Researcher: The target is a TPM domain-containing protein from Ignavibacteriota.

Target sequence: MPTDGGPVQLNHYERNTMLLRTNPLRKVLSQRDLDDIAHAIRRAESRTAGEIRVSIHMHRHRRERGLSLQELALHEFHRLGMEKTRDRTGVLLYLLFAERQFHIAADEGIHKRVEDGTWDRIAEEMSRNFHGGRFRDGIIHGVRRVGEVLSAHVPRRPDDTNELPDKVNVD

Starting minibinder: MSKNVFVLLAIRPEGDGMPHISGFWSDDLEELKKTLKKEIKELIEKYKGKVDIEVVGAEEGTREELKKFVKELVKEVKEEL

Backbone model:
Amino acid sequence: MPTDGGPVQLNHYERNTMLLRTNPLRKVLSQRDLDDIAHAIRRAESRTAGEIRVSIHMHRHRRERGLSLQELALHEFHRLGMEKTRDRTGVLLYLLFAERQFHIAADEGIHKRVEDGTWDRIAEEMSRNFHGGRFRDGIIHGVRRVGEVLSAHVPRRPDDTNELPDKVNVD
Amino acid sequence: MSKNVFVLLAIRPEGDGMPHISGFWSDDLEELKKTLKKEIKELIEKYKGKVDIEVVGAEEGTREELKKFVKELVKEVKEEL
Repeated sequence: MPTDGGPVQLNHYERNTMLLRTNPLRKVLSQRDLDDIAHAIRRAESRTAGEIRVSIHMHRHRRERGLSLQELALHEFHRLGMEKTRDRTGVLLYLLFAERQFHIAADEGIHKRVEDGTWDRIAEEMSRNFHGGRFRDGIIHGVRRVGEVLSAHVPRRPDDTNELPDKVNVD
Repeated sequence: MSKNVFVLLAIRPEGDGMPHISGFWSDDLEELKKTLKKEIKELIEKYKGKVDIEVVGAEEGTREELKKFVKELVKEVKEEL
């Protein structure tokens, strides 16, 4: 987490805009695409007490050599504090574009509630879009589908007012 | 004739561990197989063979080939532990 150690943090919009100006990820996703993804997350989360996050990386860090994709995603899951939901209902979509890989990490609270094959089907749907070069569409579809799963099993409580920043993380 | 191919692995550690889906894509099947070999070896070593790994999705033209490849690879790597 090399960019988050300071006493002053940029808001979600400012951080993503600054990163994309110099980041080769701009060849794959525009700032408008990132805004659309963030909007899709907010919309999906409006109907659930669960959390959805998308982390988008072009390259892995040097210190992460030798880790599996799963380990990278779990490290990011913990870095984002996603295990700190009340019922362990966080879902992370982790993307590593230079290596053409992605990972779905679903915490135990939501995983134990869903039918076998739920995440497999969502990943397949995302992959069909990625295969066609439609990365924005694939990510948004994944977010929507995860949101449907979360809303069915972890509905939003009437008094939930917590607003969650940093819906999309770009590194 | 190069085409984009993809594969999805379901990674199921023994016990109550958090299940994982990893997706991989490439414009070359042999490079995809090379990537899968590396990842699957790392996963099996991490879990000391106590993990189930299977293909749960792939592009139609290569699906059966990749299912066979991964199944045989997982068996081979586990036998080497």

Modeller: All structures and outcomes here are predictions, and none comes from measured binding.

Researcher: What does I21L do in the binder's second strand?

Modeller: It ranks worse. I21 lies against target W119 and D120, while its backbone hydrogen-bonds to H103 and I104. Leucine keeps W119 and I104 but loses D120 and H103, so isoleucine's shape may suit this spot better.

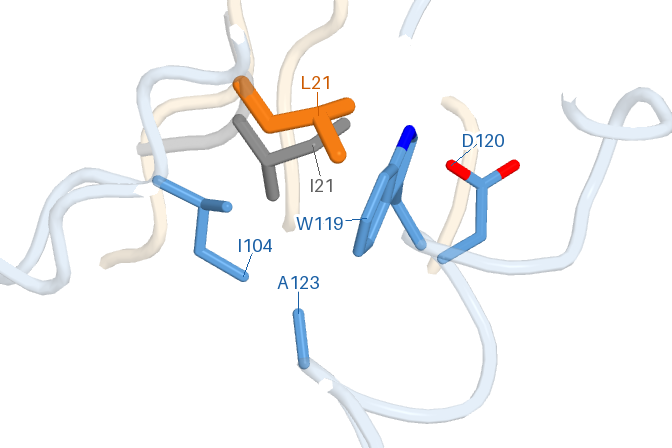
I21L beside target I104, W119, D120 and A123, with the old side chain gray, the new one orange and target residues blue. The close-ups each come from a single predicted structure, whose polar contacts are dashed; the discussion ignores those that don't recur across predictions.

Researcher: And V5H, in the first strand?

Modeller: That also ranks worse. Valine and histidine both only graze target H131, so the contacts offer no explanation.

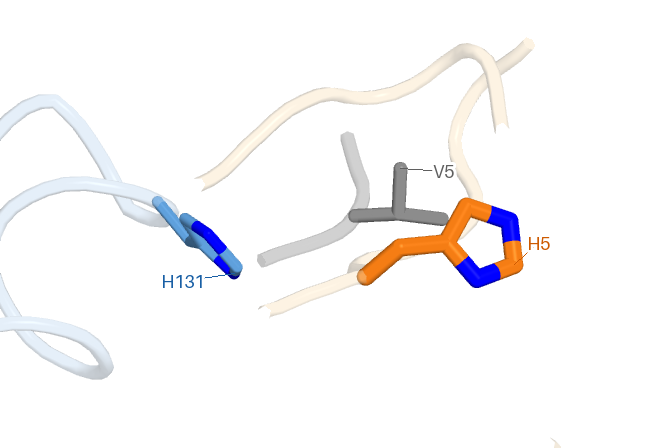
V5H near target H131.

Researcher: What about I21V+V56I, in the second and third strands?

Modeller: The pair ranks far worse. V21 keeps the backbone bonds but no longer reaches target W119, while I56 meets D120 as valine does. Lost hydrophobic contact is a plausible cause, though neither mutation is isolated.

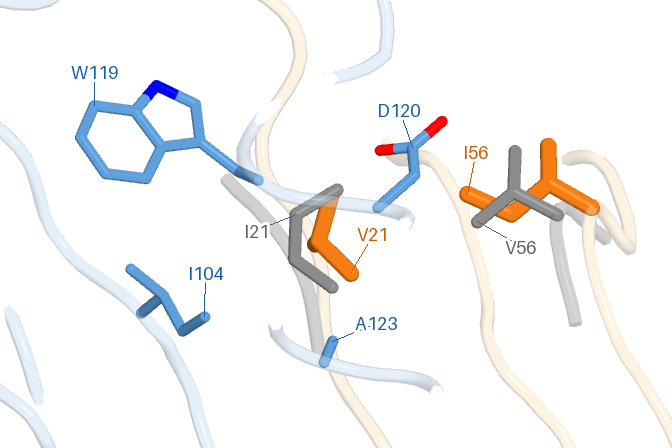
I21V+V56I with target I104, W119, D120 and A123.

Researcher: How does I21W+W25L fare, both in the second strand?

Modeller: Worse than the parent. W21 gains a hydrogen bond to target D120 but loses backbone pairing with I104. W25 nestles among target F97, F102, F130 and F135 and pairs with R100's backbone, whereas leucine retains only F130. Either mutation could be loosening the strand.

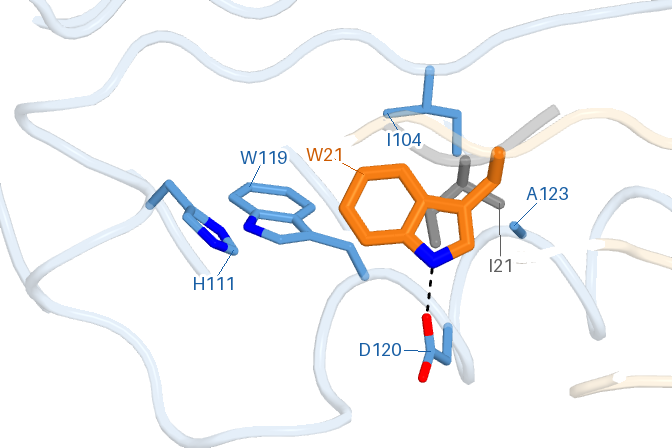
I21W with target I104, H111, W119, D120 and A123.

Researcher: And F6L+E39I, in the first strand and first helix?

Modeller: This ranks worse. L6 keeps target S127 but loses the phenylalanine's contact with H131. I39 still touches target L69, but leaves S68 and cannot make glutamate's hydrogen bond to the L69 backbone. Both losses may matter.

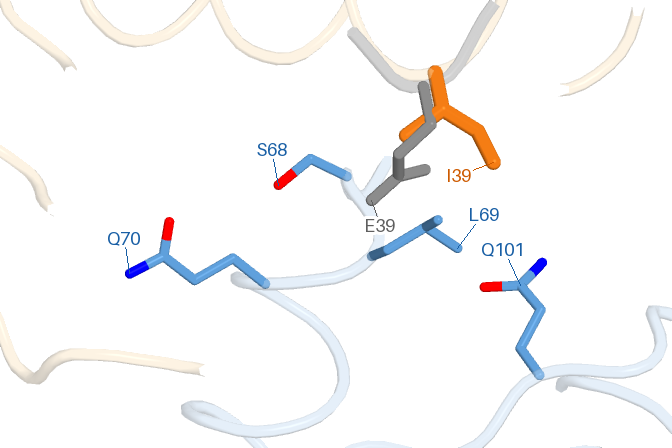
E39I with target S68, L69, Q70 and Q101.

Researcher: What happens with S26M+E42A, in the second strand and first helix?

Modeller: It ranks far better and becomes the parent. M26 rests against target R100, which serine only brushes. A42 settles against target S68, where glutamate makes little contact. A small, uncharged side chain may let the helix sit more snugly, but the trial cannot divide the credit.

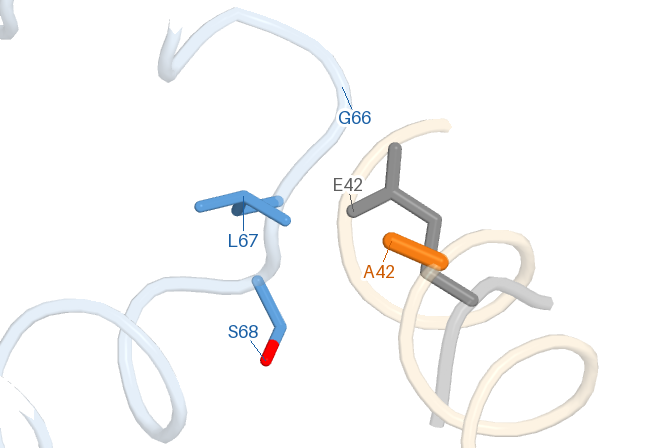
E42A with target G66, L67 and S68.

Researcher: How does I21L do on this parent?

Modeller: Far worse. This time leucine keeps the backbone bonds and target W119, and adds H111, so its own contacts don't explain the drop. Elsewhere, binder L8 loses target E124 and binder P19 loses W119, hinting that the different branching disturbs its neighbours.

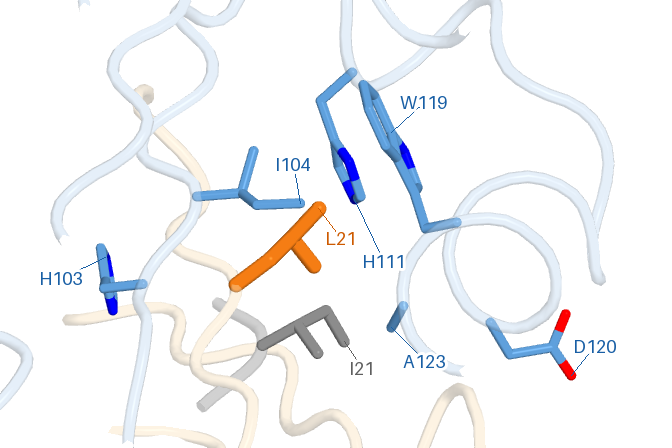
I21L with target H103, I104, H111, W119, D120 and A123.

Researcher: What about G17P, in the loop before the second strand?

Modeller: It ranks better and is carried forward. Glycine merely skims target H111, whereas the proline ring lies against E108. Proline also restricts the backbone, which may steady the loop.

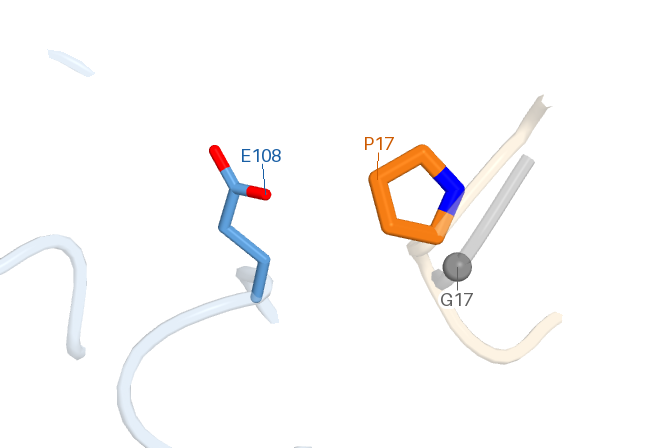
G17P beside target E108.

Researcher: And L8Y+I21Y, in the first two strands?

Modeller: The result ranks far worse. Y8 keeps target A123 and trades E124 for F102 and D120, while Y21 retains isoleucine's contacts. The large rings may crowd this stretch of target helix, though the contacts don't establish that.

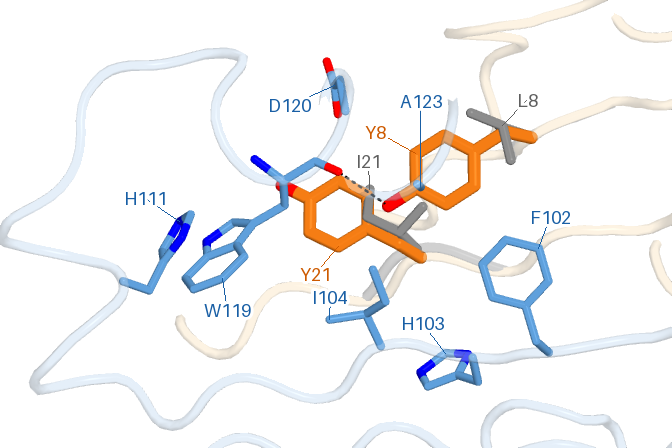
L8Y+I21Y with target F102, H103, I104, H111, W119, D120 and A123.

Researcher: How does S22E+W25F rank, within the second strand?

Modeller: Worse. E22 preserves serine's hydrogen bond to target H103 and adds L69 and Q70, but binder I21 loses its H103 bond and binder F24 leaves L69. F25 stays in the aromatic pocket without reaching target F97. Either displaced neighbours or the smaller ring could be responsible.

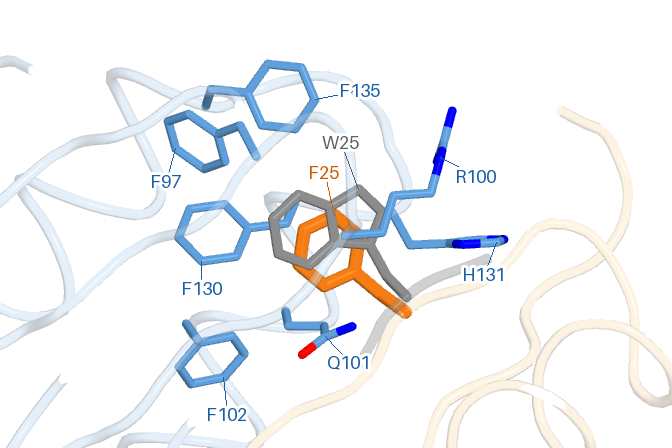
W25F with target F97, R100, Q101, F102, F130, H131 and F135.

Researcher: What about L8V+M26A, in the first two strands?

Modeller: This pair ranks better, giving a new parent. Valine, well suited to strands, keeps leucine's contacts with target A123 and E124. A26 largely gives up target R100, so methionine's contact there appears dispensable. Binder E59 gains a salt bridge to target R128, which may contribute.

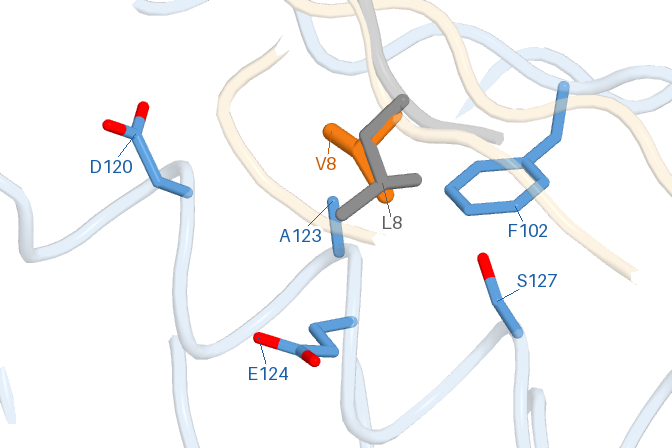
L8V with target F102, D120, A123, E124 and S127.

Researcher: And G23H+E59Y, in the second strand and a later loop?

Modeller: It ranks far worse. H23 keeps glycine's backbone pairing with target F102 and adds a side chain against F102 and S127, while binder W25 loses target F135. Y59 forfeits the R128 salt bridge and a hydrogen bond to target H131. Crowding and lost polar contacts are both plausible causes.

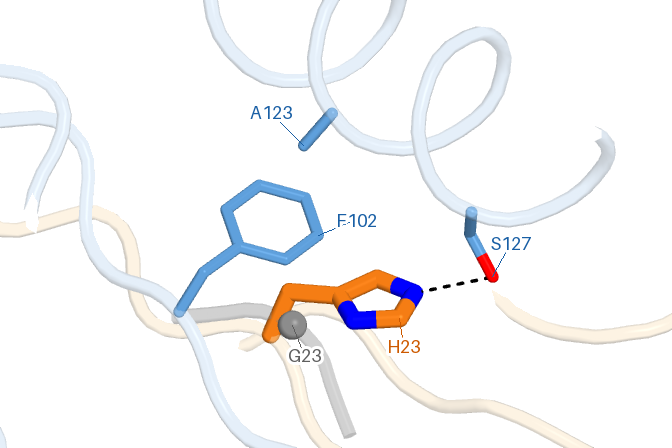
G23H with target F102, A123 and S127.

Researcher: What does S22Q+D27N do, in the second strand and the following loop?

Modeller: It ranks about the same, and the parent stays. Q22 keeps the hydrogen bond to target H103 and adds one to Q101, while neutral N27 loses aspartate's salt bridge with target R100. These effects may cancel, or each may be small.

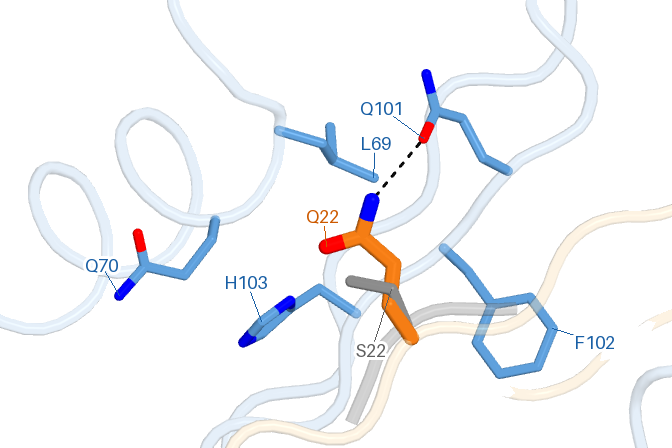
S22Q with target L69, Q70, Q101, F102 and H103.

Researcher: How about E31Q+L43H, in the first helix?

Modeller: That ranks worse. Position 31 stays at the fringe of target R100, and H43 touches target S68 and Q70 as leucine does. The contacts say little, though losing charge near arginine or making position 43 more polar could hurt.

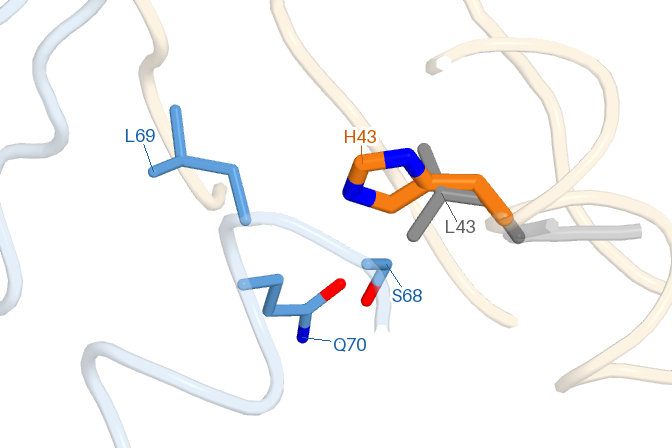
L43H with target S68, L69 and Q70.

Researcher: And G23Y+F24L, in the middle of the second strand?

Modeller: It ranks far worse, with no reliable placement of the binder, so new contacts cannot be read. In the parent, G23 pairs with target F102, and F24 covers L69 and Q101. Tyrosine may not fit where glycine sits, but F24L could also contribute.

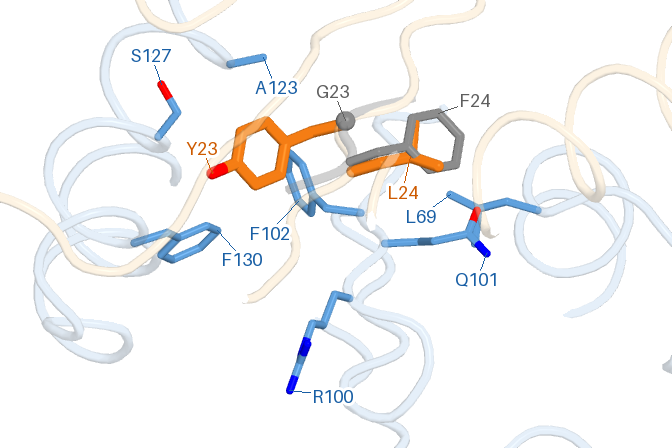
G23Y+F24L with target L69, R100, Q101, F102, A123, S127 and F130.

Researcher: What does P19A do, at the start of that strand?

Modeller: It ranks better and is kept. Alanine retains proline's contacts with target H111 and W119 and gains a backbone hydrogen bond with A106. Proline has no amide hydrogen to donate, so replacing it probably lets the strand pairing extend.

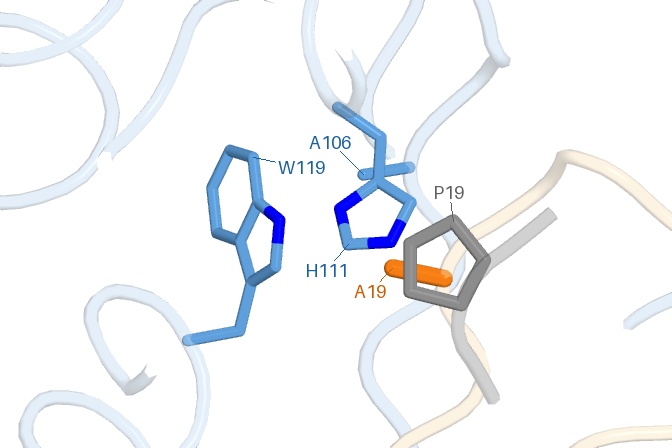
P19A with target A106, H111 and W119.

Researcher: Which design is best overall?

Modeller: The one carrying L8V+G17P+P19A+S26A+E42A, which ranks far better than the start and has a confidently predicted interface.

Final sequence: MSKNVFVVLAIRPEGDPMAHISGFWADDLEELKKTLKKEIKALIEKYKGKVDIEVVGAEEGTREELKKFVKELVKEVKEEL

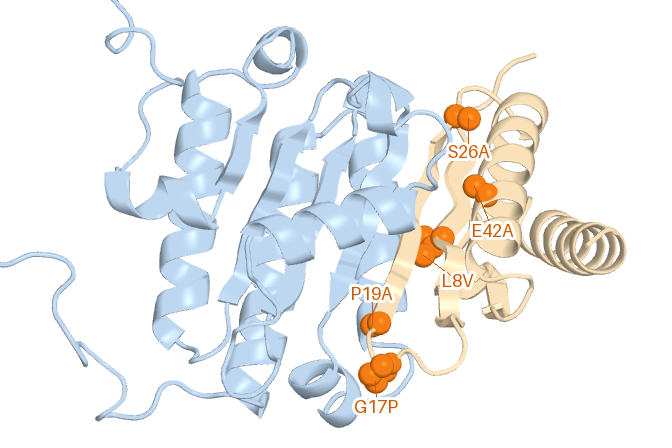
The final complex, with the target pale blue, the binder pale orange and side chains that differ from the start as orange spheres.

Researcher: What does this target want from a binder?

Modeller: The predictions favor a strand whose backbone, at binder positions 19, 21, 23 and 25, pairs with target A106, I104, F102 and R100. They favor alanine over proline at 19, isoleucine at 21 against target W119, and proline in the loop at 17.

Evidence from paired mutations is less certain. It points to tryptophan at 25 for the target's aromatic pocket, glycine at 23, phenylalanine at 6 and 24, and compact side chains at 8 and 42. Glutamates at 39 and 59 and leucine at 43 seem worth retaining, while 22 accepts serine or glutamine for hydrogen bonding to target H103.

The predictions discourage replacing I21, even with leucine, shrinking W25, or putting bulky rings at 8 or 23. Extra contacts appear to help little if they disturb the paired strand and its neighbours.